The surface covered by the binder is a patch of β-strands and adjoining loops, rich in polar and charged side chains, on a Kelch-like protein from Desmophyllum pertusum. The binder is a nanobody of 120 residues. All structures and binding effects described here come from prediction rather than measurement.

The target sequence, possibly one domain of the protein, is: MVTVVRGQIYAIEFNTSTEESTISRYNVELCSWETVLTSHQGCRVESCVVTAGNHLYVFGGKPPQASEYVAKAERFDTLENKWEEIADMQQARGCACGVATQGKIFVARGRKENIFLPQTCEMYNVSTNDGNLLEA

The starting nanobody is: EVQLVESGGGLVQAGGSLRLSCAASGFTFSSYPMYWYRQAPGKEREWVAAIDIYDNPVYADSVKGRFTISRDNSKNTVYLQMNSLKPEDTAVYYCNVDVLTSSGRLKDYWGQGTQVTVSS

A model of the two together, with the target as the first chain:
């Protein structure tokens, strides 16, 4: 996934065989990608990745070796180059869609193990580090 | 138990050099990125440098070109080589790591810090 944070181009990649995430930043002057951080945090397949403020957020998905989706959420701070845990989602989700606006992140739809996509949306409030289900 | 112990701080003249060390124990050192932070009197703690599990370093703009972070996995130790020191670098320097605990939660660990004082 490639995105922009504070006018700089970032990428996040997951290596399922090593269970690692790699955050990279594009150096325009050198025309090359530079590794910011490789670690075992944030690596979940089928997760929802959303950019907001100075962070890359990873909601749900599943660890490469797991069979079940999780409610876990994490974010990567691009100012301190560090992963942080944030509040869990209200529901475990894989393949969900996400969007950020005005200090809130909405995570919607997706799958829960052996069940078709949920018809729900939940909101994460960046300033209070909590969230809630949104009803239709 | 996770422990981080910094050493190597001291008093140095502007333009001088110091090498800080952080000895780590209680976790699989090679599996985690390691961090240096500093805190000057009356200021908030600020990030200085990080090194990832493949030795890729990143630096705060204020220290680029002067400081070098490195690690030695055989000694469970992370280093900060500080060259061309300025009075503005005066601070307590802290080693930091976030480790996955037995409870399955990521926990933030800090050393007690080592004082660096740069006189003009």
């Amino acid at each position: 996934m490639v995105t922009v944070v504070r006018g700089q181009i970032y990428a996040i990649e997951f290596n399922t065989s090593t269970e690692e995430s790699t955050i990279s930043r594009y150096n325009v002057e050198l025309c090359s990608w530079e590794t910011v951080l490789t670690s075992h945090q944030g690596c979940r397949v089928e997760s929802c990745v959303v950019t907001a403020g100075n962070h890359l957020y990873v909601f749900g998905g599943k660890p490469p070796q797991a069979s079940e989706y999780v409610a876990k959420a994490e974010r990567f701070d691009t100012l301190e180059n560090k992963w942080e845990e944030i509040a869990d989602m209200q529901q475990a989700r894989g393949c969900a869609c996400g969007v950020a606006t005005q200090g809130k992140i909405f995570v919607a739809r997706g799958r829960k193990e052996n069940i078709f996509l949920p018809q729900t949306c939940e909101m994460y409030n960046v300033s209070t580090n909590d969230g809630n289900l949104l009803e239709a | 138990e996770v422990q981080l112990v910094e050493s190597g701080g001291g008093l140095v003249q502007a333009g001088g050099s110091l090498r800080l060390s952080c000895a780590a124990s209680g976790f699989t050192f090679s599996s985690y990125p390691m961090y240096w932070y500093r805190q000057a009197p009356g200021k908030e703690r600020e990030w200085v440098a990080a090194i990832d599990i493949y030795d890729n370093p990143v630096y705060a703009d204020s220290v680029k070109g002067r400081f070098t972070i490195s690690r030695d996995n055989s000694k469970n130790t992370v280093y900060l080589q500080m060259n061309s020191l300025k009075p503005e670098d005066t601070a307590v320097y802290y080693c930091n790591v976030d480790v996955l605990t037995s409870s399955g939660r990521l926990k933030d660990y800090w050393g007690q810090g080592t004082q660096v004082t740069v006189s003009s």

Numbering is sequential along each chain and follows no antibody scheme. The nanobody's CDR2 loop lies along target residues 35 to 40, while CDR1, CDR3 and part of the framework meet target residues 80 to 88. Each round makes one replacement in the working design, the best so far, and is judged against it.

The first round tries Asp52Tyr in CDR2, which is predicted to weaken the association greatly. Asp52 packs against the target's Leu37 and Thr38 and hydrogen-bonds to the Thr38 backbone. The variant has no reliable bound structure, but a large ring plausibly cannot fit where the short aspartate sits. Aspartate stays.

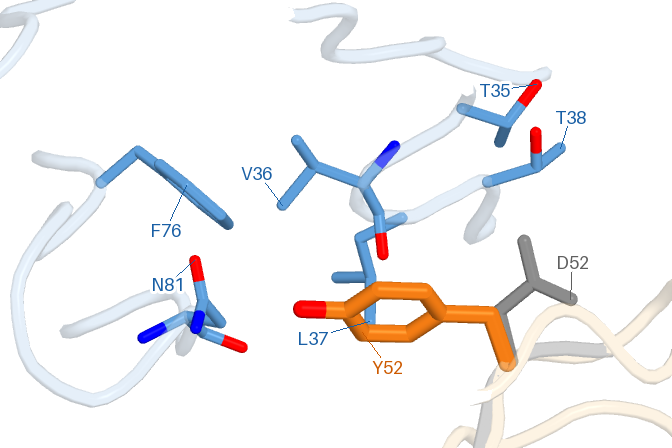
Asp52Tyr, laid onto the earlier pose near target Leu37 and Thr38, with the old side chain gray, the new one orange and target residues blue. Here and below, any dashes link polar atoms that lie close in one sampled model; the discussion ignores those that don't recur across predictions.

Ile53Ser, next door, is expected to leave the nanobody binding far less tightly. Ile53 touches the target's Glu20, Thr38, Ser39 and His40, and its main chain pairs with that of Thr38. The variant cannot be placed with confidence; serine is presumably too small to cover this surface. Isoleucine is retained.

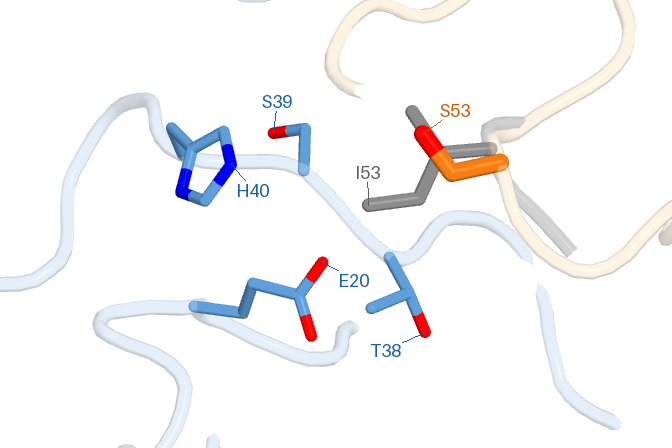
Ile53Ser beside target Glu20, Thr38, Ser39 and His40.

For Asp98Leu in CDR3, the predicted verdict is much worse. Asp98 forms a salt bridge with the target's Lys82. No dependable complex emerges with leucine, whose hydrocarbon side chain offers nothing to nearby polar groups. The replacement is dropped.

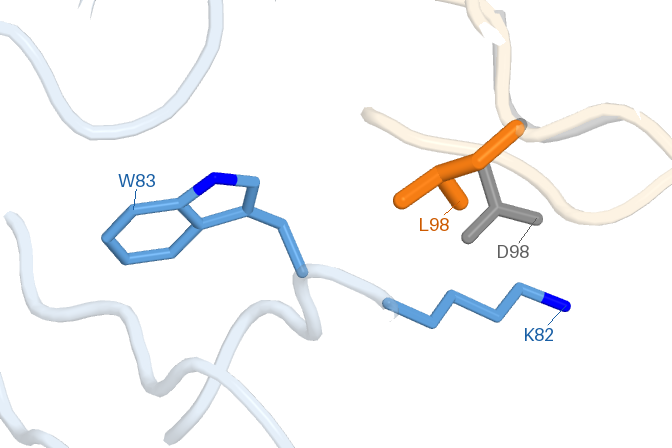
Asp98Leu, laid onto the earlier pose near target Lys82 and Trp83.

With Asn56Gly in CDR2, computed affinity declines sharply. Asn56 rests against the target's Thr35, and the variant's placement is uncertain. Glycine removes that side chain and frees the backbone, either of which could unsettle the loop. Asparagine remains.

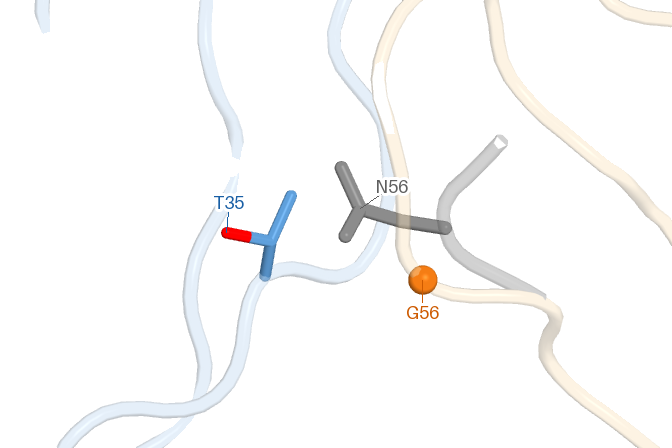
Asn56Gly, laid onto the earlier pose near target Thr35.

The Ile53Tyr variant is expected to be a far weaker binder than the working design. No convincing pose is found. Tyrosine may be too long and rigid for the place isoleucine occupies against target residues 38 to 40, so more bulk appears no better than less. It is discarded.

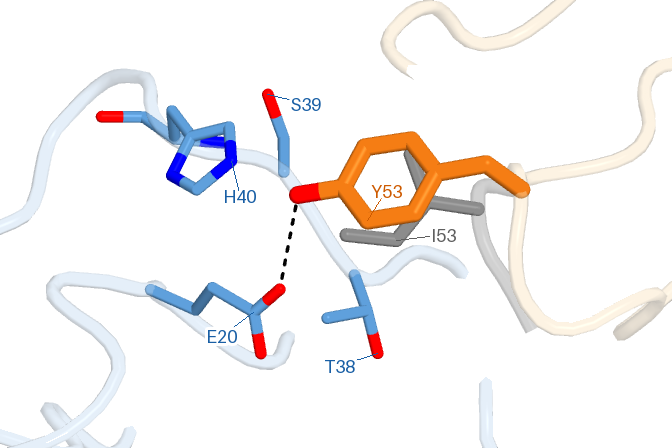
Ile53Tyr beside target Glu20, Thr38, Ser39 and His40.

Asn96Ser, in CDR3, greatly weakens the modelled association. Asn96 hydrogen-bonds to the target's Lys82. Serine is also polar but shorter and may not reach, although the variant gives no trustworthy structure in which to check. Asn96 is kept.

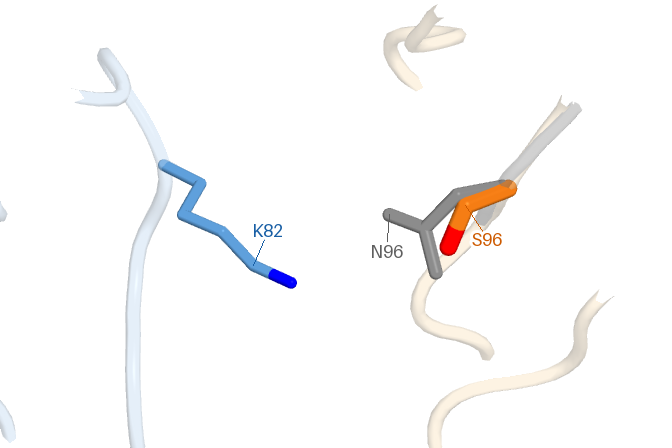
Asn96Ser beside target Lys82.

Asp52Ala is predicted to leave the nanobody bound much less tightly. Again the pose is unresolved. Alanine should fit easily, but it cannot make aspartate's hydrogen bond to the target's Thr38 backbone, which suggests that fitting is not enough. The working design is unchanged.

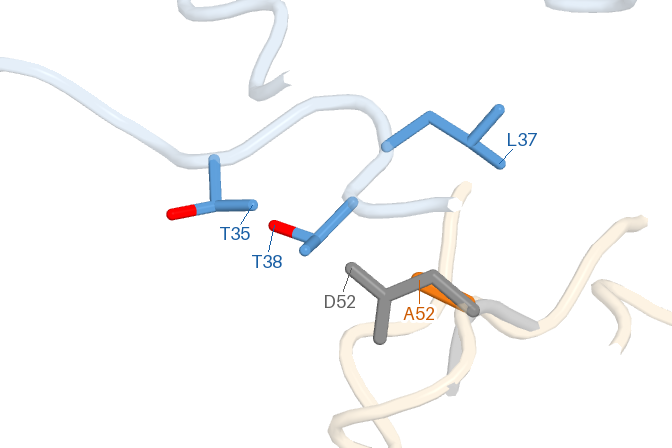
Asp52Ala, laid onto the earlier pose near target Leu37 and Thr38.

The prediction for Leu106Ile in CDR3 is much worse. Leu106 packs on the target's Gln41 and Glu85, and its backbone hydrogen-bonds to Glu85. The isomer yields no credible complex. Isoleucine branches right beside the main chain, and may thereby disturb the local conformation that this bond requires. Leucine stays.

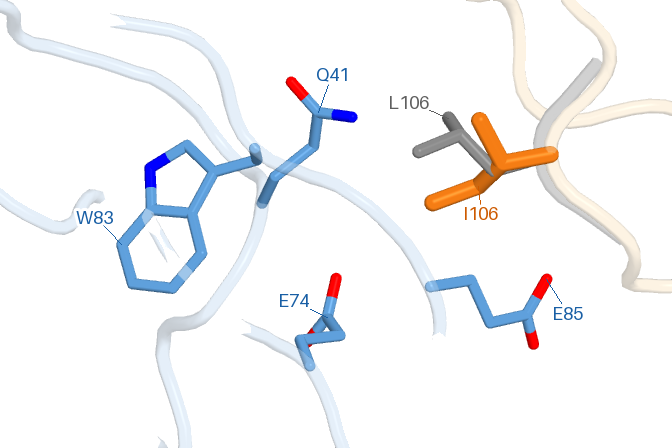
Leu106Ile beside target Gln41 and Glu85.

With Ile53His, affinity declines in the model, though less than with serine or tyrosine. Histidine still packs on the target's Glu20, Thr38 and Ser39 and hydrogen-bonds to Glu20 and the Thr38 backbone, but it loses touch with His40. The new polar contact apparently does not make up for isoleucine's nonpolar packing, and histidine is set aside.

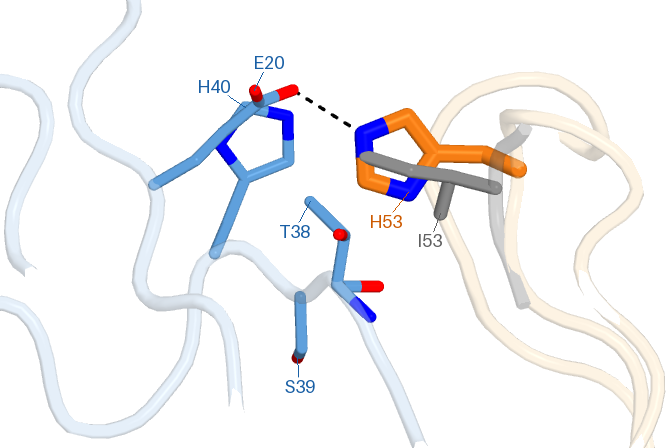
Ile53His beside target Glu20, Thr38, Ser39 and His40.

The Asp98Met variant is predicted to be a much weaker binder. Like the leucine variant, it has no well-defined pose near the target's Lys82. Methionine is unbranched and flexible, so the shared difficulty is probably nonpolar character rather than one awkward shape. It is not adopted.

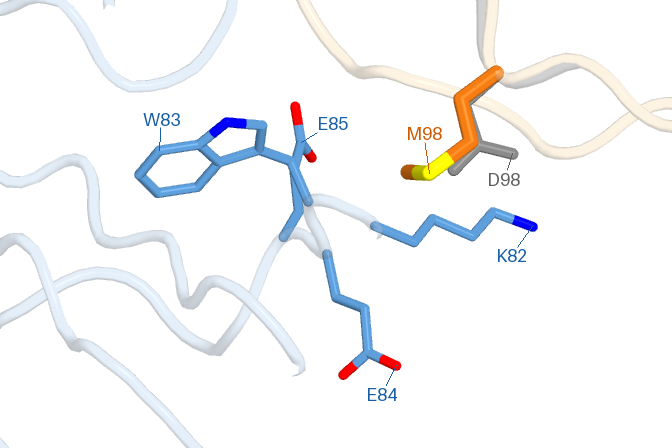
Asp98Met, laid onto the earlier pose near target Lys82 and Trp83.

Tyr35Met, at the end of CDR1, weakens the computed association severely. Tyr35 packs on the target's Asn81 and Lys82 and hydrogen-bonds to the Asn81 backbone. Methionine has neither the flat ring nor the hydroxyl, and without a reliable structure the two losses cannot be separated. Tyrosine is retained.

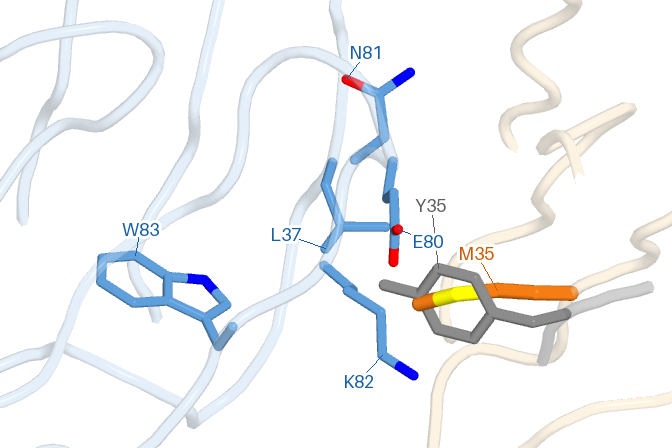
Tyr35Met beside target Asn81 and Lys82.

Ser31Arg, also in CDR1, is predicted to make the nanobody bind more tightly. Serine only grazes the target's His40, whereas arginine packs against it. Elsewhere, framework Trp47 gains a hydrogen bond to the backbone of the target's Glu80. A larger side chain seems to fill out an underused contact, and this variant becomes the working design.

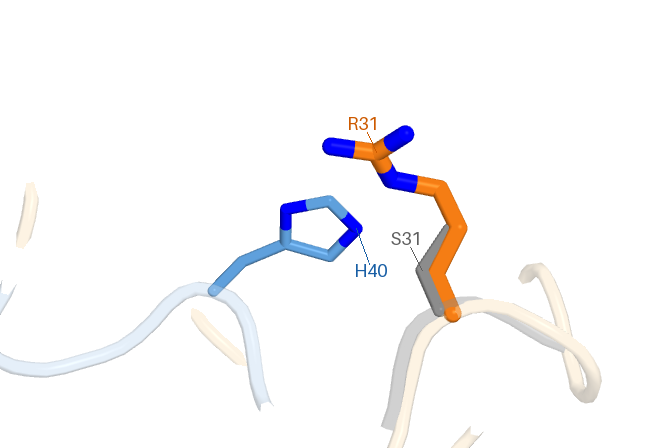
Ser31Arg beside target His40.

For Asp98Asn, the predicted verdict is better. The salt bridge to the target's Lys82 disappears, but asparagine packs on that lysine and hydrogen-bonds to the backbone of the target's Trp83. An amide can donate a hydrogen bond, which a carboxylate cannot, and shedding a negative charge may also help near the target's Glu84 and Glu85. Taken with leucine and methionine, this suggests that the position needs a compact polar group rather than a charge. Asn98 joins Arg31 in the working design.

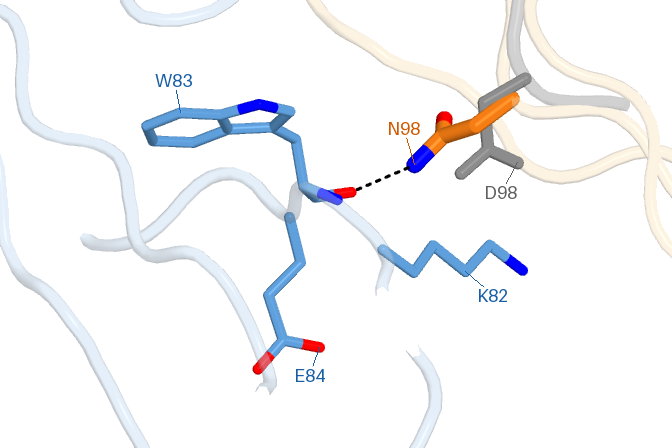
Asp98Asn beside target Lys82, Trp83 and Glu84.

With Asp52Ser, modelled affinity declines. Serine preserves the packing on the target's Leu37 and Thr38 but loses the hydrogen bond to the Thr38 backbone, presumably because its hydroxyl falls short. Aspartate is kept.

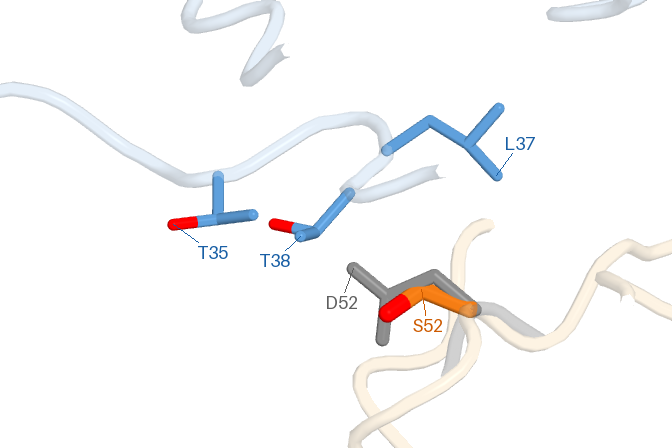
Asp52Ser beside target Leu37 and Thr38.

The Arg31Ile variant is predicted to bind about as well as the working design. Isoleucine packs on the target's His40 just as arginine does. The earlier gain therefore seems to come from reaching the histidine rather than from positive charge. With nothing gained, Arg31 remains.

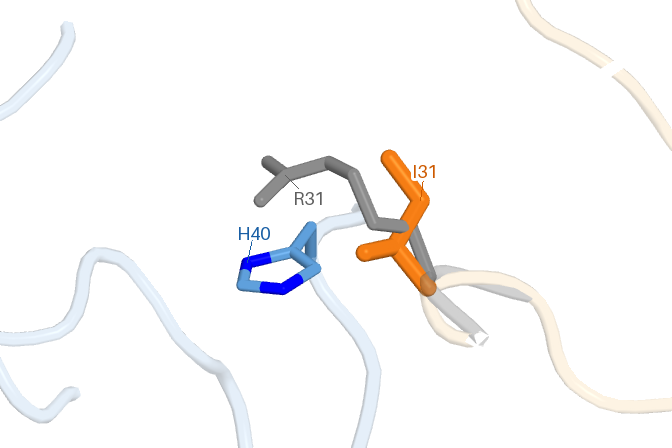
Arg31Ile beside target His40.

Ile53Leu leaves the computed association essentially unaltered. Leucine covers the same target residues, Glu20, Thr38, Ser39 and His40, although the main-chain hydrogen bond to Thr38 is no longer seen. A medium-sized aliphatic side chain thus appears to matter more than that bond. Isoleucine stays.

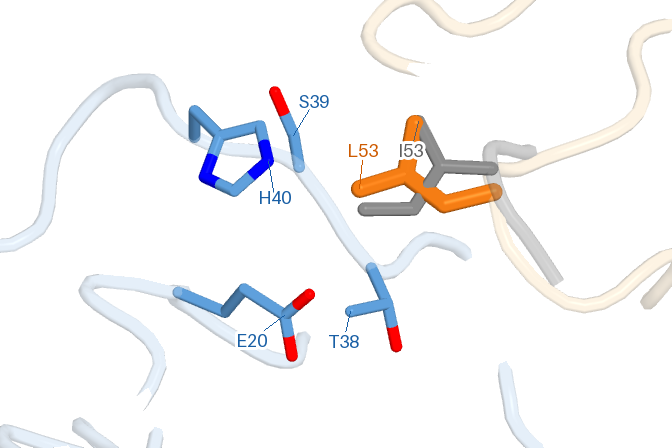
Ile53Leu beside target Glu20, Thr38, Ser39 and His40.

Asp52Glu is expected to leave the nanobody binding far less tightly. Yet glutamate keeps the packing on the target's Leu37 and Thr38 and the bond to the Thr38 backbone, and adds another hydrogen bond to Thr38. The nanobody's Asn98 and Leu106 also gain contacts with the target's Gln41 and Glu74, respectively. These contacts do not explain the loss; perhaps the extra methylene is accommodated only with strain. Glutamate is rejected.

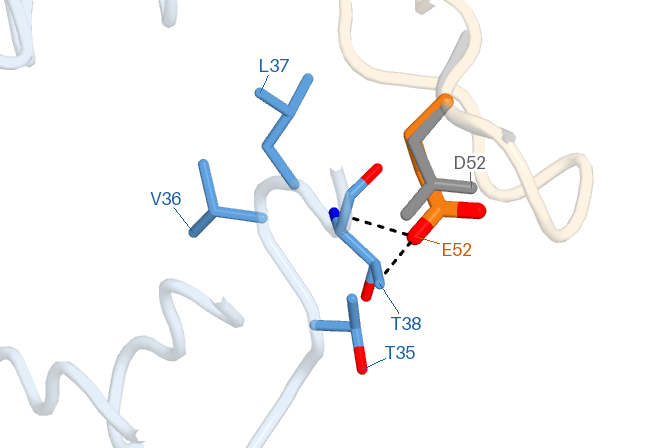
Asp52Glu beside target Leu37 and Thr38.

The prediction for Leu106Ala is no real difference. Alanine gives up the packing that leucine now makes on the target's Gln41 and Glu84, but keeps both the contact and the backbone hydrogen bond with Glu85. The nanobody's Asn98 switches its hydrogen bond from target Trp83 to Gln41, and Ile53 loses its main-chain bond to target Thr38. Since alanine is tolerated and isoleucine is not, backbone geometry probably counts for more here than bulk. Leucine is retained.

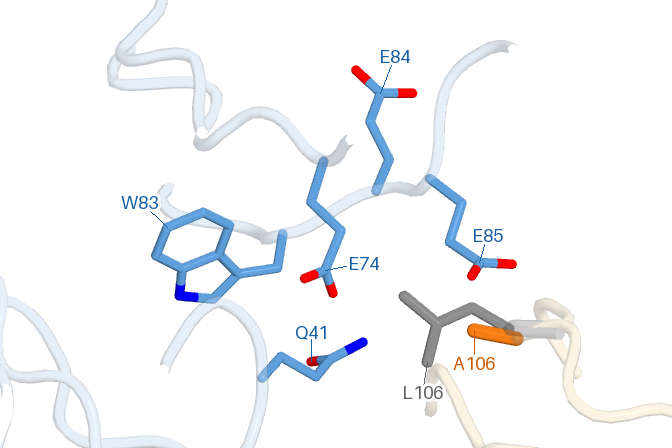
Leu106Ala beside target Gln41, Glu84 and Glu85.

The best design overall carries Ser31Arg and Asp98Asn. It is predicted to bind far better than the starting nanobody, and its interface is modelled with confidence.

Its sequence is: EVQLVESGGGLVQAGGSLRLSCAASGFTFSRYPMYWYRQAPGKEREWVAAIDIYDNPVYADSVKGRFTISRDNSKNTVYLQMNSLKPEDTAVYYCNVNVLTSSGRLKDYWGQGTQVTVSS

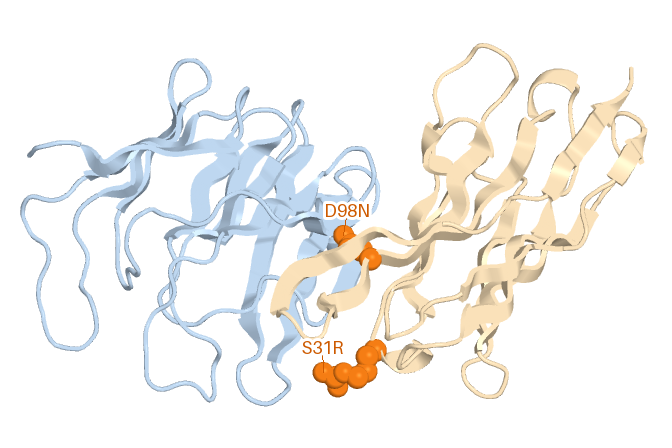
The final complex, with the target pale blue, the nanobody pale orange and the changed side chains, Arg31 and Asn98, as orange spheres.

The predictions favor a nanobody that fits two stretches of this target closely. Along target residues 35 to 40, they favor aspartate at nanobody position 52, whose length seems to suit the Thr38 backbone, and isoleucine or leucine at 53. Asparagine is preferred to glycine at 56, and position 31 benefits from a side chain large enough to pack on the target's His40, whether charged or not.

Around the target's Asn81 to Glu85, they favor the nanobody's Tyr35, hydrogen-bonding asparagines at 96 and 98, and leucine or alanine at 106. The nanobody's Tyr37 and Trp47 also meet target Glu80, Tyr54 meets Glu20, and Arg105 and Asp108 form salt bridges with Glu85 and Asp88 and with Lys82, respectively, but these positions are untested.

The predictions argue against changing the size of Asp52, placing small polar or ring-bearing residues at 53, shortening Asn96, making position 98 nonpolar, exchanging Tyr35 for methionine, or branching position 106 next to the backbone. On this polar surface, a side chain of suitable length and shape is predicted to be worth more than an added hydrogen bond alone.